The target was the transcriptional regulator BolA from Alphaproteobacteria.

Target sequence: MSTKDTISAKLTAEFSPDYLNVIDESENHRGHGGWREGGETHFRVQISAKAFEGMNRVARHRAIHEILAEELADSVHALALEIRTPDEPDPRAARVAGQG

Starting minibinder sequence: SIKDKAEDLAADIAEELGLGMVAKYLPKKNMVEFEIYAGGKGPILFIIVDFDNKYVELRKNLKNKSYSEKEVESTVERIEKHPKYLELLKLIQ

All structures described here were modelled, and every effect on binding is a computed estimate that no experiment has checked.

## Trial 1: E35W

The mutation E35W, in the binder's second strand, was expected to give a far weaker binder, so the starting design remained the incumbent. E35 had formed a salt bridge with target R44, which a bulky, neutral tryptophan could not reproduce. That loss may explain the result, but the variant could not be placed reliably on the target, leaving its contacts unknown.

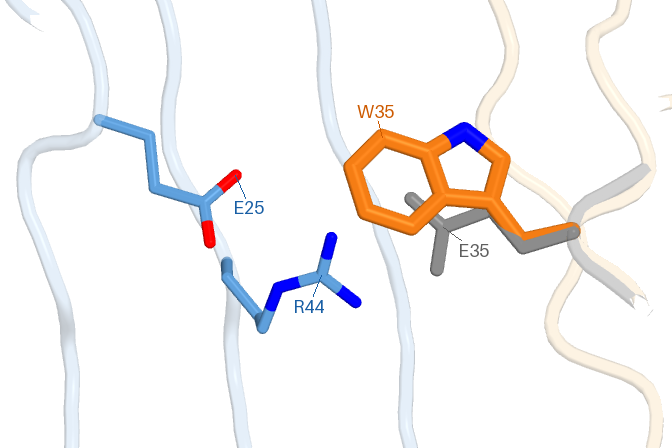
E35W laid onto the earlier design's pose near target E25 and R44, with the old side chain gray, the new one orange and target residues blue. These views use one predicted model apiece and draw its polar contacts as dashes; a bond that most other predictions lack is treated as absent in the text.

## Trial 2: K24V

With K24V in the first strand, the design was expected to be a stronger binder and became the incumbent. The lysine had rested against target A78 and A80 while holding its positive charge close to target R44. Valine kept the A80 contact and probably helped by removing that repulsion; its branched side chain also suits a strand.

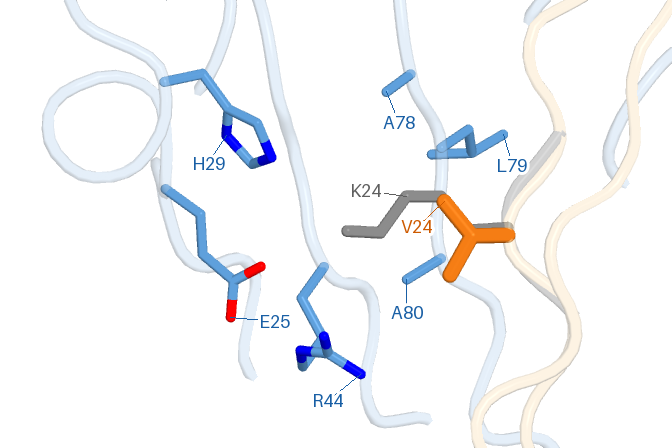
K24V beside target E25, H29, R44, A78, L79 and A80.

## Trial 3: V24D

At the same position, V24D was expected to make a much weaker binder, and valine stayed. Aspartate still lay against target A80 and added hydrogen bonds to the backbone of target L79 and A80. These apparently did not repay the cost of stripping water from a carboxylate at a largely nonpolar spot.

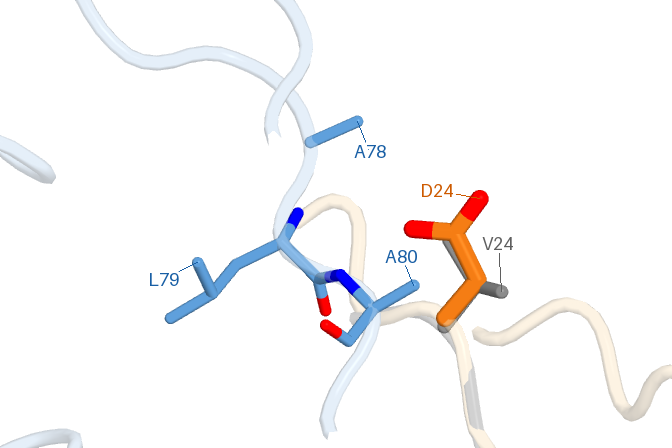
V24D against target A78, L79 and A80.

## Trial 4: Y37W

Y37W, in the second strand, left the expected binding about the same and was not kept. Tyrosine and tryptophan both leaned on target R92. Aromatic rings pair well with arginine, and the larger ring seemed to add little.

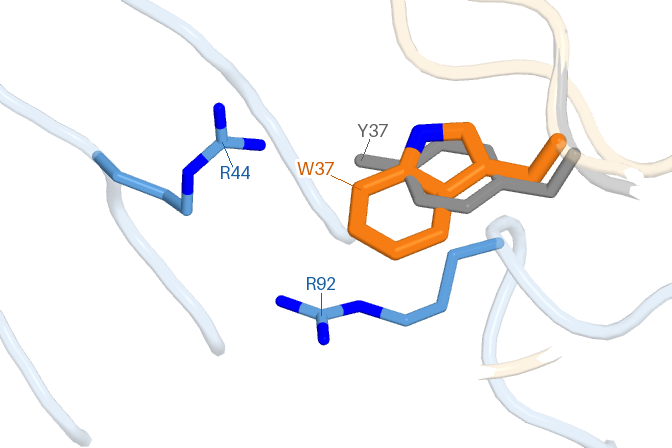
Y37W near target R44 and R92.

## Trial 5: K28E

The loop mutation K28E was expected to yield a weaker binder and was set aside. Lysine had donated hydrogen bonds to the backbone of target A73 and D74 while touching target H77. Glutamate stayed against H77 and hydrogen-bonded to it, but lost the backbone bonds, plausibly because a carboxylate has no hydrogen to offer carbonyl oxygens.

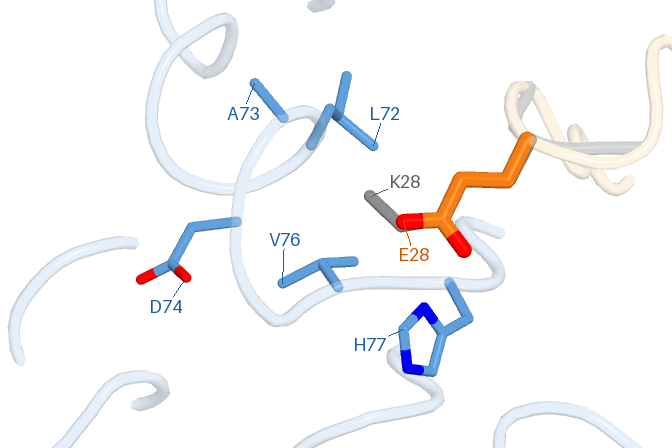
K28E among target L72, A73, D74, V76 and H77.

## Trial 6: M21Q

A binder of similar strength was expected from M21Q in the first strand, so methionine remained. Both residues made the same main-chain hydrogen bond with target P91. A bond between backbones can survive a change of side chain, which probably explains the tolerance.

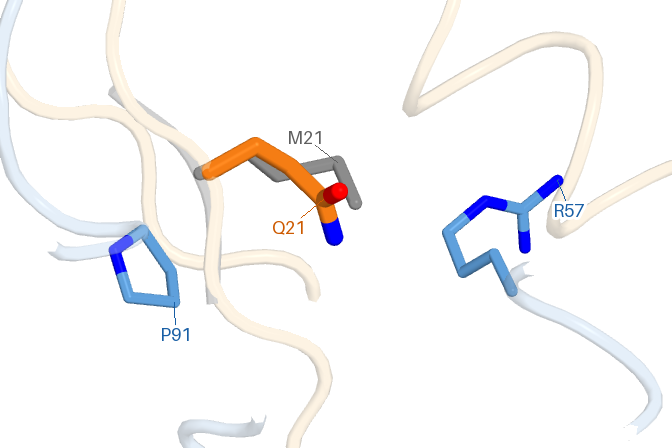
M21Q with target R57 and P91.

## Trial 7: G20S

One position earlier, G20S was expected to produce a far weaker binder and was dropped. Glycine had grazed the target loop from P91 to A94. Serine only brushed target R95, and binder M21 lost its backbone bond to target P91. Glycine's small size or unusual backbone freedom may have been what let the two chains pair here.

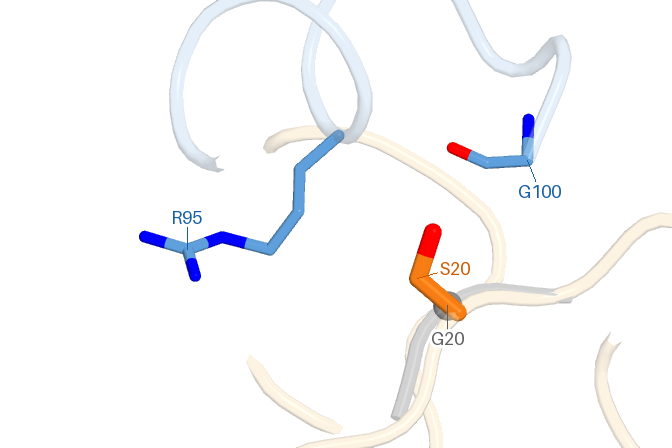
G20S near target R95 and G100, with the old binder laid onto the new pose.

## Trial 8: Y25L and V32Y

Y25L in the first strand and V32Y in the second were together expected to give a stronger binder, and both entered the incumbent. Y25 had contacted target H61, H65 and L81, with a hydrogen bond to H61. Leucine retained only the H65 contact and the position's backbone bond to target L79. Y32 lightly touched target H65, whereas V32 had made no lasting contact. These changes did not clearly explain the gain, and neither mutation could be credited alone.

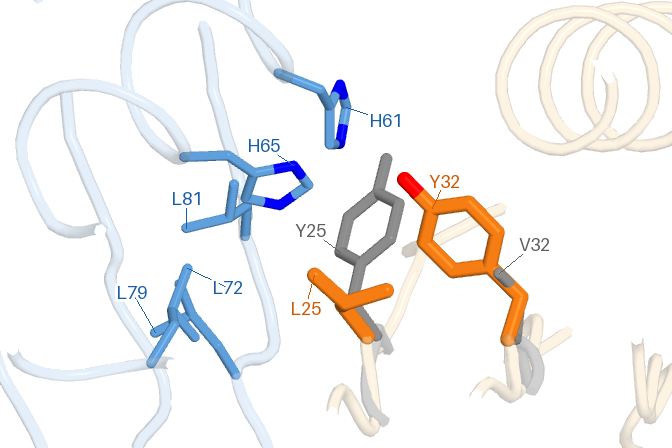
Y25L and V32Y with target H61, H65, L72, L79 and L81.

## Trial 9: D4E and V22K

Combining D4E in the first helix with V22K in the first strand was expected to make a far weaker binder, and neither was retained. D4 had touched target V58 and formed a salt bridge with target R62, while V22 had rested on target E82. The variant had no dependable modelled placement. A longer acid may have fitted poorly, or lysine may have been repelled by nearby target arginines, but the effects could not be separated.

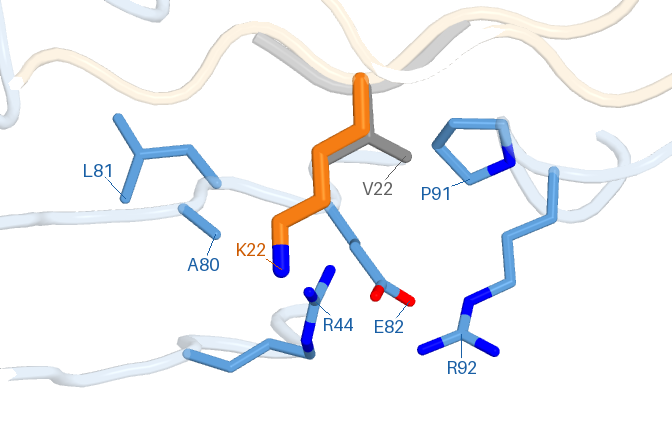
V22K laid onto the earlier design's pose near target R44, E82 and R92.

## Trial 10: K28Q

The loop variant K28Q was expected to bind about as well as the incumbent, which kept its lysine. Glutamine preserved the contact with target H77 and moved the hydrogen bonds from the backbone of target A73 and D74 to that of L72 and V76. Set beside K28E, this suggested that donating hydrogen bonds mattered more than carrying a positive charge.

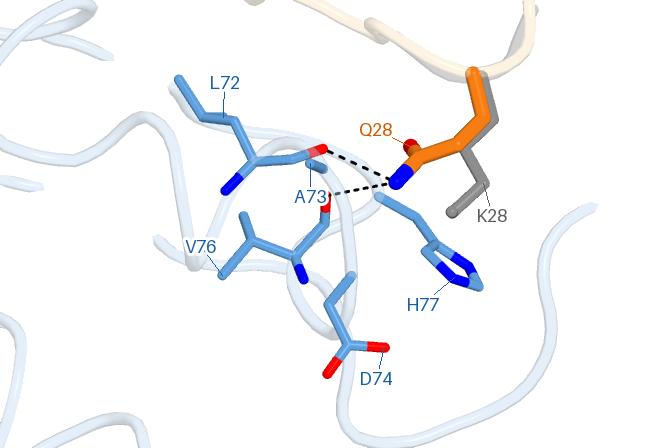
K28Q among target L72, A73, D74, V76 and H77.

## Trial 11: E7L

E7L, in the first helix, was expected to make a stronger binder and was carried forward. Leucine lay against target R57, V58 and H61, as glutamate had, but gave up the hydrogen bond to H61. Further along the helix, binder D12 gained a salt bridge with target R57. That bridge may have contributed, as may a better match between leucine and the nonpolar parts of this patch.

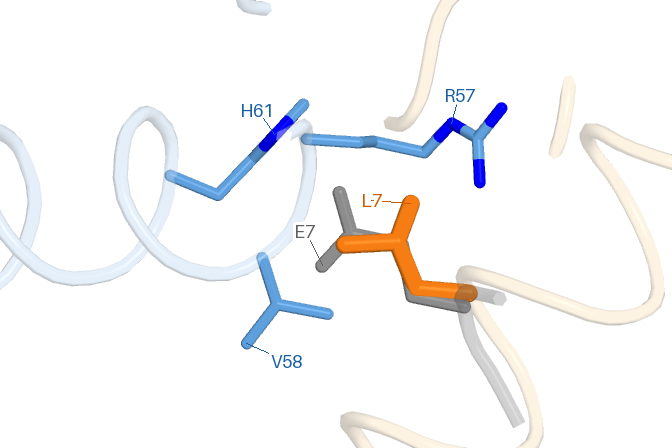
E7L against target R57, V58 and H61.

## Trial 12: V24P

Placing V24P in the first strand was expected to leave a much weaker binder, so the incumbent stood. Proline touched target A80 just as valine had, but neighbouring binder A23 lost its backbone hydrogen bond with target L81. The proline ring restricts the main chain and probably distorted the strand pairing.

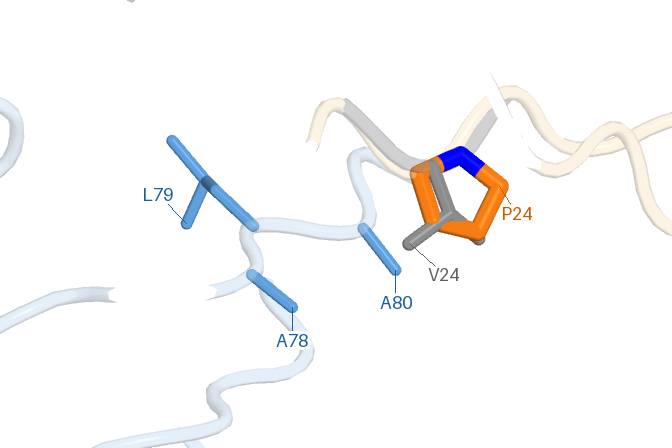
V24P beside target A78, L79 and A80.

## Trial 13: L25F

L25F made little difference to expected binding, and leucine was retained in the first strand. Phenylalanine preserved the contact with target H65 and the backbone bond to target L79, while binder P27 gained a contact with target H77. The site seemed to accept either hydrophobic side chain without rewarding extra bulk.

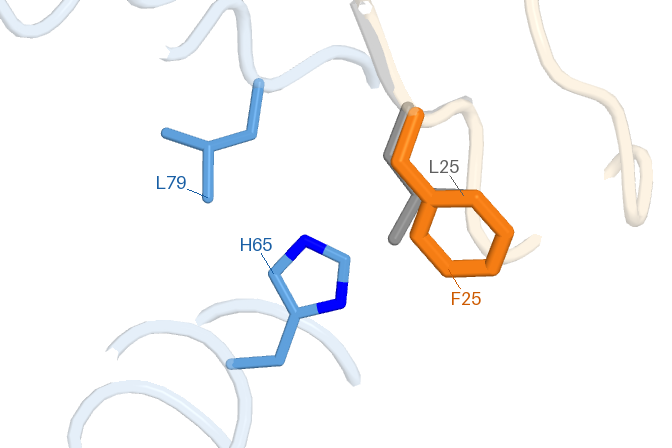
L25F with target H65 and L79.

## Trial 14: L7Y and L19D

The helix mutation L7Y, paired with the loop mutation L19D, was expected to give a weaker binder, and both were discarded. Tyrosine covered the same target residues as leucine, but D19 lost the light contact L19 had made with target A93, A94 and R95. Binder D8 gained a backbone hydrogen bond to target R57 and binder V22 reached target A80, yet binder M21 lost its bond to target P91. That loss echoed G20S and may have mattered, although a cost from tyrosine could not be excluded.

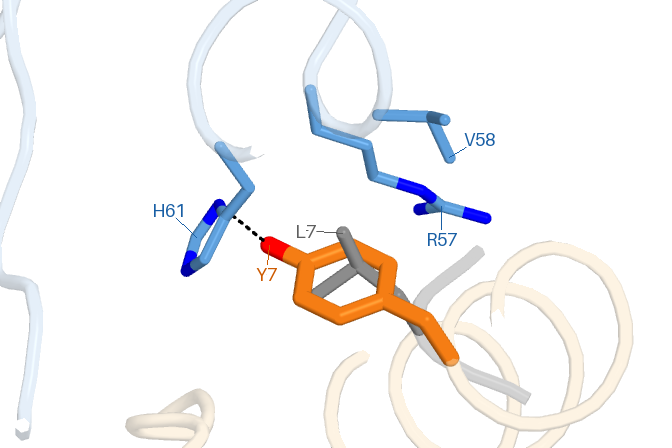
L7Y against target R57, V58 and H61.

## Trial 15: A11F and K29Y

With A11F in the first helix and K29Y in a loop, the design was expected to be a comparable binder, and the incumbent was unchanged. F11 kept alanine's contact with target R57 and extended to H61. Y29 kept lysine's contact with target G33 and also touched G34, hydrogen-bonding to its backbone. Binder D8 gained a contact with target V58 as well. Why these additions brought no net benefit was unclear.

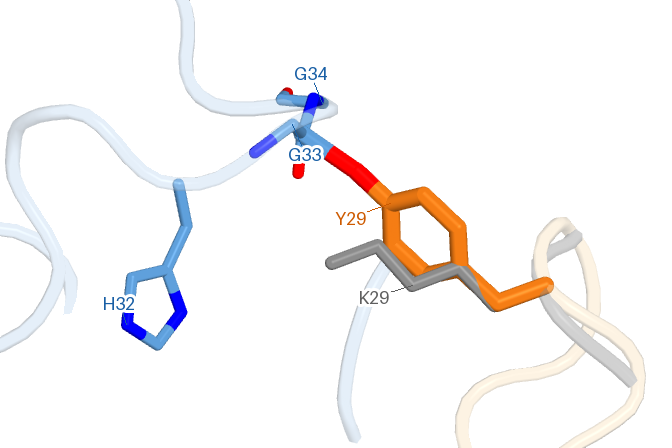
K29Y beside target H32, G33 and G34.

## Trial 16: V22A and V24I

The first-strand pair V22A and V24I was expected to leave binding much as it was, and was not adopted. Alanine traded valine's contact with target E82 for glancing contacts with target R44, L81, E82 and R92, while isoleucine reached target A78 as well as A80. Elsewhere, binder D8 settled against target R57, and binder E35 came near the like-charged target E82. Gains and losses may have cancelled, or each may have been small.

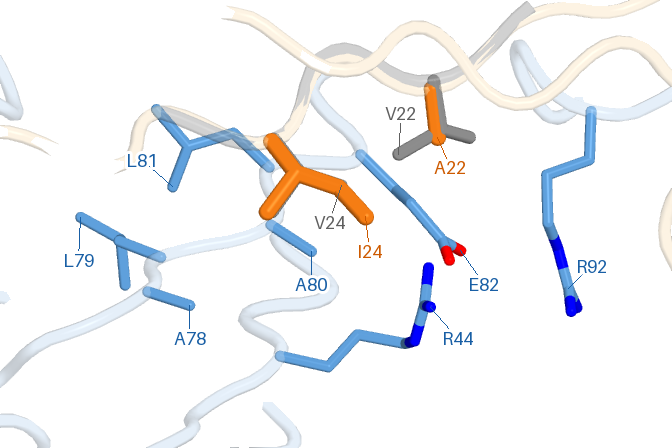
V22A and V24I with target R44, A78, A80, L81, E82 and R92.

## The resulting design

The best design overall carried E7L, K24V, Y25L and V32Y. It was expected to be a far stronger binder than the starting design, and its interface was modelled with confidence.

Final sequence: SIKDKALDLAADIAEELGLGMVAVLLPKKNMYEFEIYAGGKGPILFIIVDFDNKYVELRKNLKNKSYSEKEVESTVERIEKHPKYLELLKLIQ

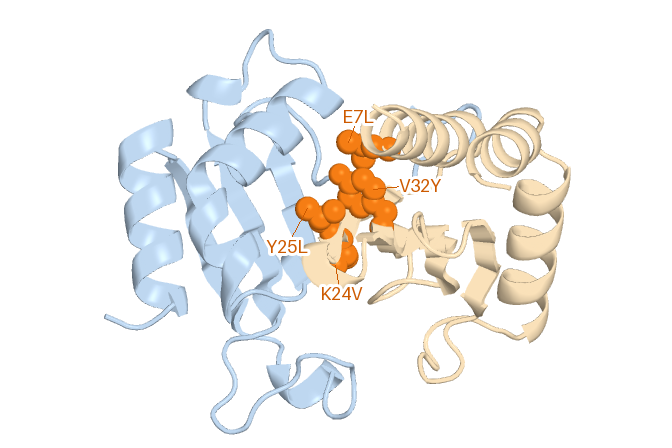
The whole final complex, with the target pale blue, the binder pale orange and side chains that differ from the start shown as orange spheres.

## What the target asked of a binder

The predictions favored a binder strand paired with the target's strand, through backbone bonds from binder A23 and L25 to target L81 and L79. Binder M21 and G18 extended this pairing to P91 and R95 in a target loop. Binder position 24 did best with a branched nonpolar residue, valine or possibly isoleucine, and position 20 preferred glycine to serine. Position 25 accepted leucine or phenylalanine, both tested only alongside binder Y32.

Around that strand, the favored design placed leucine at position 7 against target R57, V58 and H61, and met the target's arginines with acids: binder D4 at R62, D8 and D12 at R57, and E35 at R44. A hydrogen-bond donor, lysine or glutamine, suited binder position 28, and either tyrosine or tryptophan at position 37 served against target R92.

The predictions argued against a charge or proline at binder position 24, glutamate at 28 and tryptophan at 35, as well as the pairs D4E with V22K and L7Y with L19D. More broadly, they favored preserving the bonds between the two backbones, while extra side-chain contacts alone were no assurance of stronger expected binding.